# Reshaping a minibinder against ribosomal protein L35Ae

The target was ribosomal protein L35Ae from Ascomycota.

Target sequence: MGSEKAGSGHRLYVKGRHLCHQRGKRTSNPNTSLIKIEGVDDPTAASFYFGKKVAFVYRGKKEIRGTKIRVIWGKVTRSHGNSGVVRAQFRHNLPAKSFGAMVRIMLYPSSI

Starting binder: DEEEEEEAIEDLVVLLMDILEQKKESGAKKIDIDAIAKKIANIEGVEEEIVKEAIKIVKKKLQ

Co-folded model of the target and the binder:
Amino acid sequence: MGSEKAGSGHRLYVKGRHLCHQRGKRTSNPNTSLIKIEGVDDPTAASFYFGKKVAFVYRGKKEIRGTKIRVIWGKVTRSHGNSGVVRAQFRHNLPAKSFGAMVRIMLYPSSI
Amino acid sequence: DEEEEEEAIEDLVVLLMDILEQKKESGAKKIDIDAIAKKIANIEGVEEEIVKEAIKIVKKKLQ
Repeated sequence: MGSEKAGSGHRLYVKGRHLCHQRGKRTSNPNTSLIKIEGVDDPTAASFYFGKKVAFVYRGKKEIRGTKIRVIWGKVTRSHGNSGVVRAQFRHNLPAKSFGAMVRIMLYPSSI
Repeated sequence: DEEEEEEAIEDLVVLLMDILEQKKESGAKKIDIDAIAKKIANIEGVEEEIVKEAIKIVKKKLQ
């Protein structure tokens, strides 16, 4: 029999959703995306996540290094608006197919 | 159900790879991947079979 979740009050990451790209201009932040973080409804709560790593995980068709699992890493940079949405800058532009897709915001402590 | 298992494996692989890289940056020489994976699985509520699969993938990615 499996045990119940120990330490279930702390997750190692939180889920968010990729809302859209922020591409108003050609110069500053070409790979900036808007992320809605679950449970975050105001800019004060959103500020807790500044600097956290964000992962967009998908599967490619070919195996690379023994796996089809691919990750595009990003980082939360600042809040966007008053509803708790954040801006995240990704290493590579997220694909259009990822609109509405889940992303993971890493919360684990360094001591884990 | 097969998609759920793959997603759970993906979640664990992503978490493990990031934590391992973070520990390497802090200067750790020996990293017990199995112990870290077990901690993550306990917190996230992941089955042991999924943990084993994720460890295999992570070890391949580190080669």

Every structure and binding outcome below was computed, and nothing was measured.

## Charged contacts on helices 1 and 2

The first variant was E10F/E44L. In the starting parent, binder E10 formed a salt bridge with target R59 and touched I69, while binder E44 paired with target R11 and hydrogen-bonded to the L12 backbone. The variant came out behind in the prediction. It had no reliable bound pose, perhaps because two salt bridges went at once.

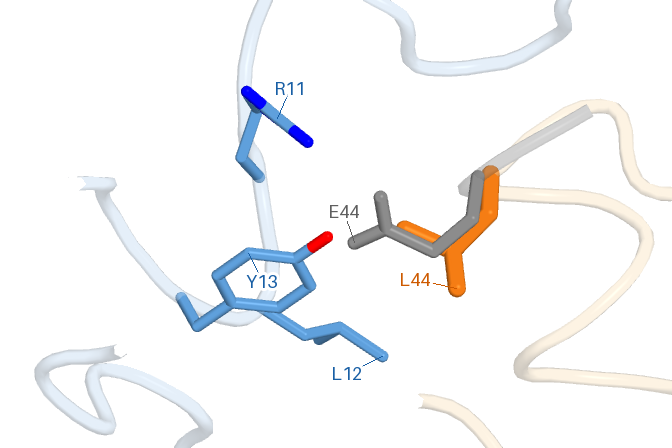
E44L laid onto the parent's pose near target R11, L12 and Y13, with the old side chain gray, the new one orange and target residues blue. In every panel, a dashed line is a polar contact in that particular model; the text goes by what most predictions agree on, which may be fewer bonds.

I19V/K38R/E44L combined the same glutamate mutation with changes to binder I19, which lay against target Y108 and I112, and binder K38, which had no lasting partner. Binding was predicted to weaken. The placement was uncertain, so the loss could not be traced to a contact.

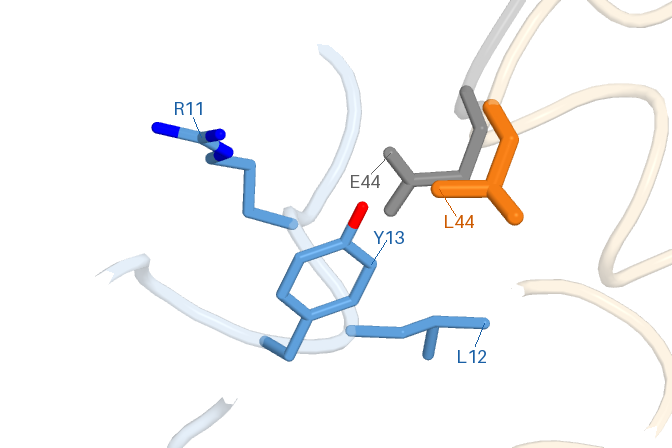
E44L beside target R11, L12 and Y13.

## The middle of helix 1

D18H replaced an aspartate that rested on target W73, paired with K53 and hydrogen-bonded to Y108. Expected affinity stayed about the same. No dependable pose showed whether histidine made up for those polar bonds.

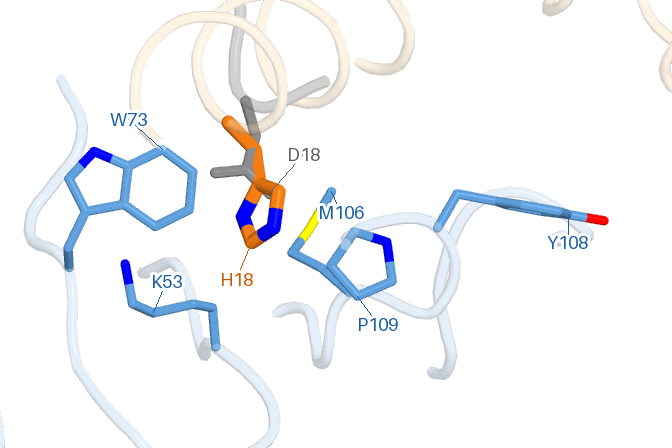
D18H among target K53, W73, M106, Y108 and P109.

D18Y/Q22R/E44L changed that aspartate, the glutamate paired with target R11, and binder Q22, which only grazed target Y108 and S110. This variant drew level with the parent in the prediction. Its docking was unresolved, and opposing effects could have cancelled.

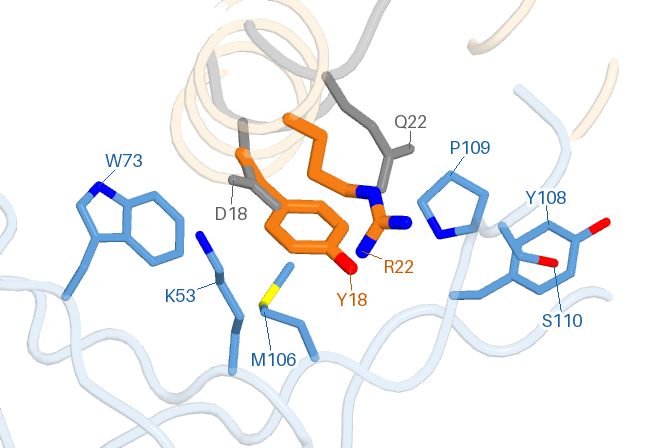
D18Y/Q22R near target K53, W73, Y108 and S110.

E10V put a small hydrophobic side chain where glutamate had met target R59 and I69. Predicted binding hardly moved. Valine still touched target I69, and a new salt bridge between binder E7 and target R104 may have offset the one removed.

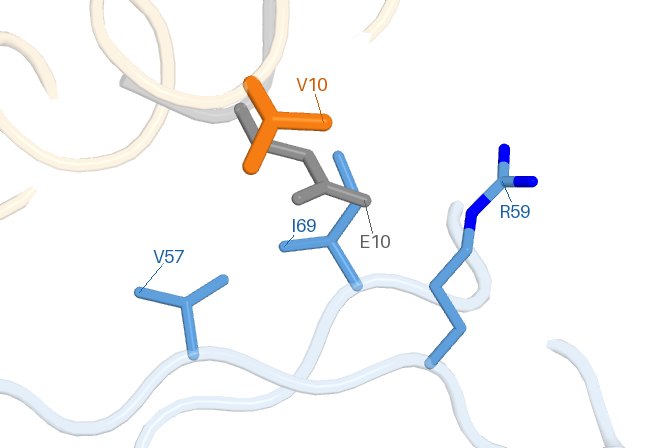
E10V with target V57, R59 and I69.

E10V/V14M/K61H repeated that mutation and also altered binder V14, seated on target V57 and W73, and binder K61, which reached target T67 from helix 3. The combination was expected to reduce affinity. No clear pose emerged. Methionine may have crowded the valine's site, although the histidine could also have been responsible.

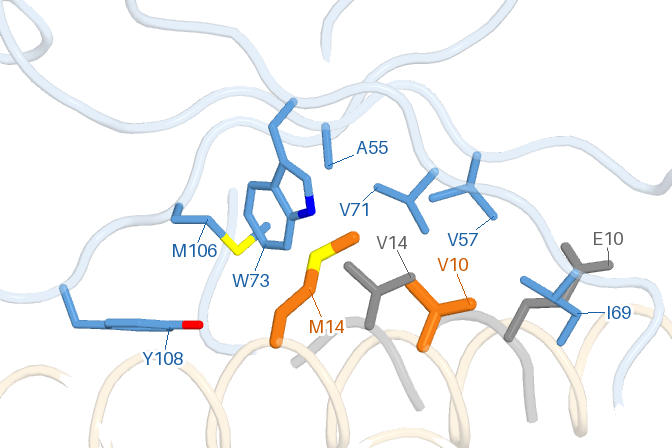
E10V/V14M near target A55, V57, I69, V71 and W73.

V14K changed only the valine on target V57 and W73. It came out behind in the prediction and could not be placed with confidence. A long, charged side chain probably suited this hydrophobic patch poorly, since burying a charge strips away its water.

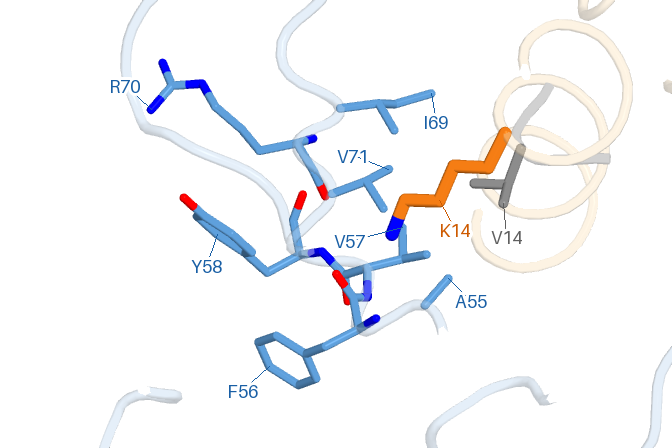
V14K laid onto the parent's pose, near target A55, V57, I69 and V71.

## The target's strands and neighboring loops

E10F/D18H/K61L replaced three charged binder residues: the glutamate at target R59 and I69, the aspartate at target K53, W73 and Y108, and the lysine at target T67. It was predicted to strengthen binding greatly and became the parent.

Binder F10 covered target V57 and I69. Binder H18 lay against target K53, W73 and M106 and hydrogen-bonded to the Y108 backbone. Binder L61 kept the contact with target T67 and made a backbone hydrogen bond to R65. Nearby, binder V14 gained target A55 and R104, and binder E7 reached target M102. Broader hydrophobic packing across the strands probably helped. No single mutation could take the credit, however, and D18H alone had made little difference.

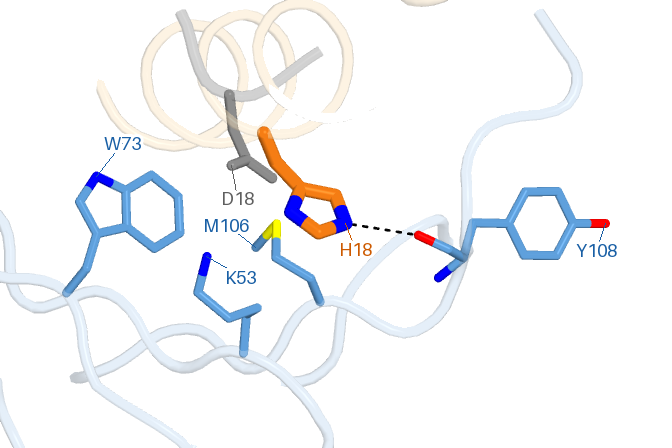
D18H with target K53, W73, M106 and Y108.

F10L swapped the ring on target V57 and I69 for a branched aliphatic chain. The prediction was essentially a tie, and F10 stayed. Leucine touched the same pair, suggesting that aromaticity was dispensable. Binder D11 also gained a salt bridge to target K15, and binder E44 a hydrogen bond to the backbone of target R11.

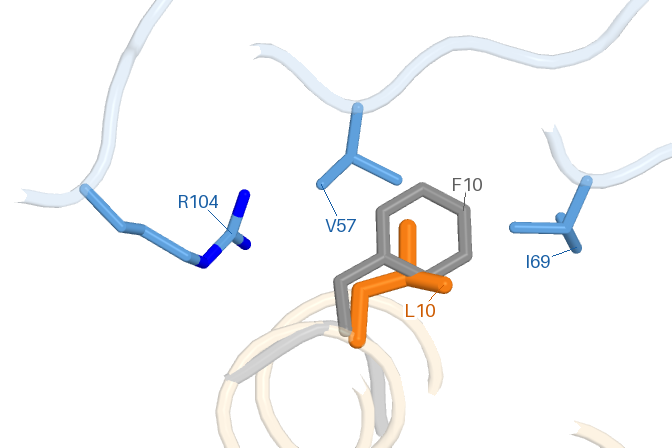
F10L beside target V57, I69 and R104.

F10Y added a hydroxyl to that same ring and was expected to reduce affinity. Tyrosine retained both packing partners and even hydrogen-bonded to target R59, so the contacts did not explain the loss. Partly burying the hydroxyl may have cost more than the bond returned.

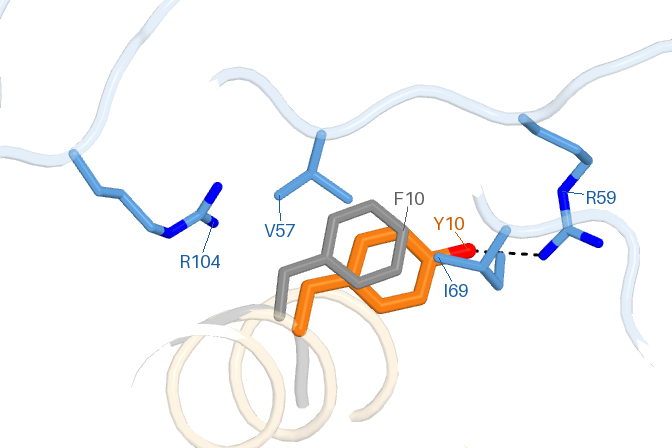
F10Y with target V57, R59, I69 and R104.

L15F/L61V enlarged binder L15, which nestled against target L12, Y13 and M106, and shortened binder L61, beside target R65 and T67. Binding was predicted to weaken sharply, and no trustworthy pose remained. Crowding at position 15 or poorer reach and helix stability at position 61 could have contributed.

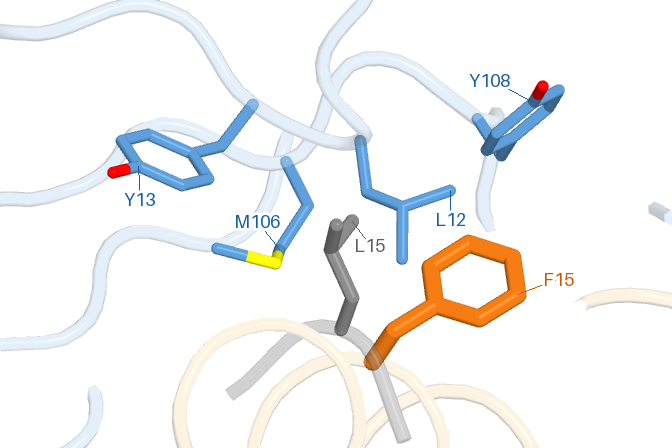
L15F among target L12, Y13, M106 and Y108.

## The flanking helices and the N-terminus

E44L/K60L removed two charged side chains that hydrogen-bonded to the target's backbone. Binder E44 sat on target L12, and binder K60 on target G66 and T67. The pair came out ahead in the prediction and was carried forward.

Both leucines kept the packing without the hydrogen bonds. Binder F10 gained target Y58, while binder E7 lost target M102 and binder L15 lost target Y13. Nonpolar contact may have suited these loops, but the two mutations were not separated, and E44L had also appeared in variants that tied or fell behind.

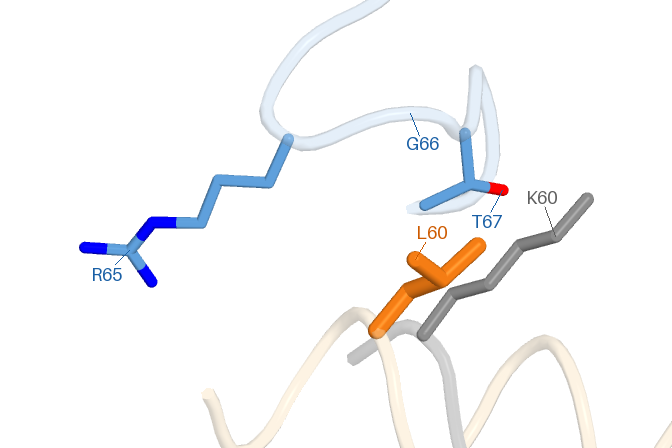
K60L beside target R65, G66 and T67.

D1S changed the binder's first residue, which had no persistent contact with the target. It was expected to enhance affinity and joined the parent. Serine made no steady contact either, so the interface offered no explanation. An effect on the start of the helix or on overall charge was possible.

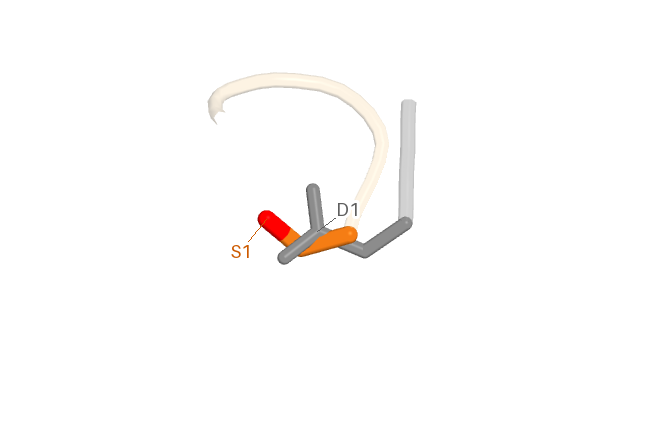
D1S, with no target residue close enough to be drawn.

## Along helix 1 and its neighbors

E7W/L44I replaced binder E7, now salt-bridged to target K15, and the leucine on target L12. The prediction put this variant behind the parent. Tryptophan lay against target K15 and M102 and hydrogen-bonded to Y13, while isoleucine kept target L12. Binder K23 gained a hydrogen bond to the backbone of target I112, but binder I19 left target P109. The new contacts may not have repaid the lost salt bridge, or isoleucine may have fitted helix 2 less well.

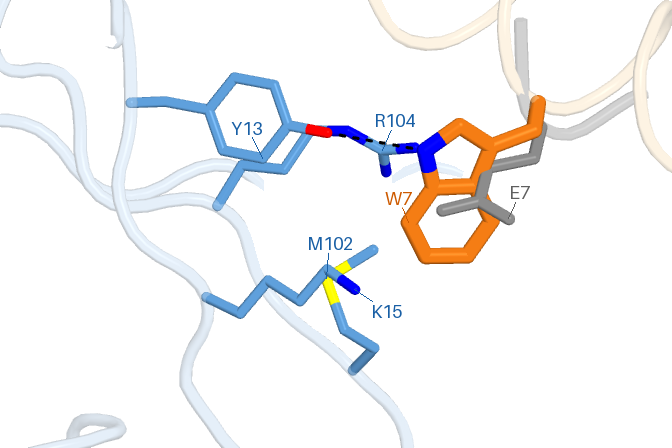
E7W near target Y13, K15, M102 and R104.

L15V/I19V trimmed binder L15, on target L12 and Y13, and binder I19, on target Y108 and P109. Modelled affinity was about unchanged, and the parent was kept. Binder V15 retained only target L12, and binder V19 shifted to target I112. New contacts from binder K23 to the backbone of target I112 and from binder I43 to target H10 may have compensated.

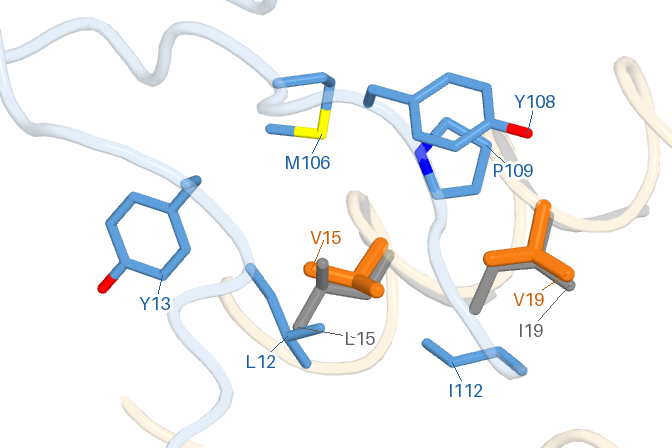
L15V/I19V with target L12, Y13, Y108, P109 and I112.

E6D/V13N/L60I altered binder E6, paired with target R59, binder V13, which just brushed target V71, and binder L60, on target G66 and T67. It fell far behind in the prediction, with no settled binding mode. All three replacements favor helices less than the originals, so a less stable scaffold was one plausible cause.

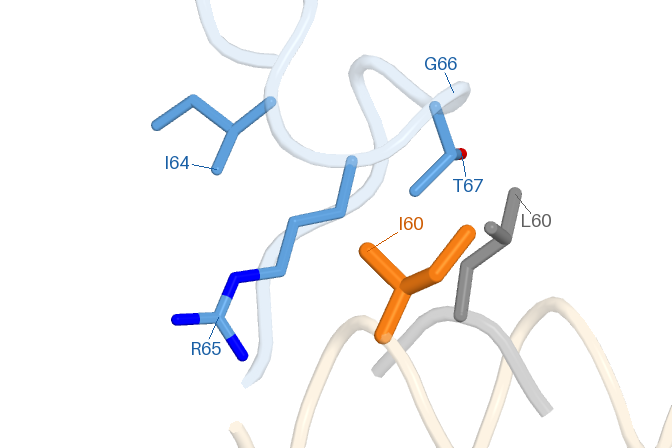
L60I beside target I64, R65, G66 and T67.

L15Y/H18W/I43V changed the leucine on target L12 and Y13, the histidine on target K53, W73 and M106, and a helix 2 isoleucine on target L12. Together they were predicted to weaken binding. Tyrosine added target M106, tryptophan traded target K53 for L107, Y108 and P109, and valine moved to target H10. Binder E21 gained a salt bridge to target R91, but binder I19 and Q22 lost target P109, and binder L44 lost target L12. The larger rings may have displaced their neighbors.

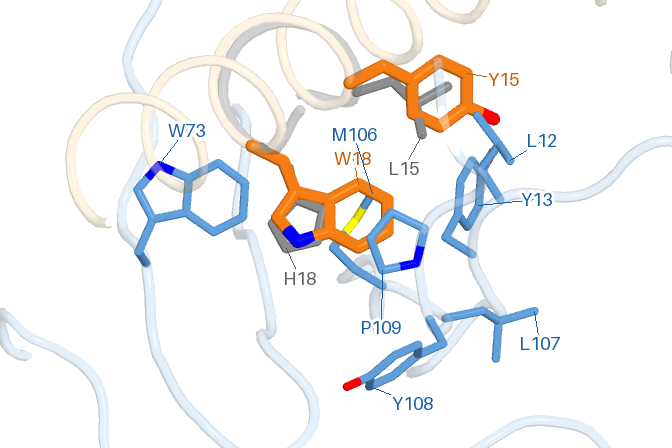
L15Y/H18W near target L12, Y13, W73, M106, Y108 and P109.

## The whole interface

The best design carried D1S/E10F/D18H/E44L/K60L/K61L. It came out far ahead of the start in the prediction, with a confidently modelled interface.

Final binder: SEEEEEEAIFDLVVLLMHILEQKKESGAKKIDIDAIAKKIANILGVEEEIVKEAIKIVKLLLQ

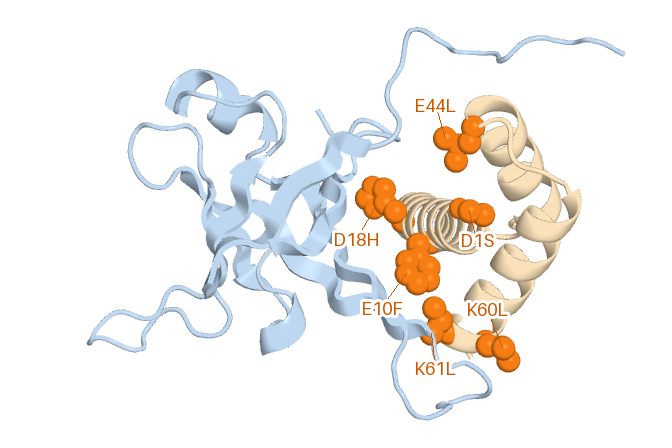
The final complex, with the target pale blue, the binder pale orange and side chains that differ from the start as orange spheres.

The predictions favored a hydrophobic face of helix 1 across the target's strands. That meant phenylalanine or leucine at binder position 10 over target V57 and I69, a compact valine at position 14 by target A55, V57 and W73, and a modest aliphatic residue at position 15 against target L12. Histidine at position 18 fitted beside target K53, W73 and M106. In combination, leucines were favored at position 44 on target L12 and at positions 60 and 61 on the target loop around T67. Acidic binder E6, E7 and D11 bordered this packing, pairing with target R59, K15 and R104, respectively.

The predictions disfavored lysine at binder position 14 and tyrosine at position 10. Less certainly, because these came with other mutations, they argued against large rings at positions 7 and 15 and against combining several helix-weakening replacements.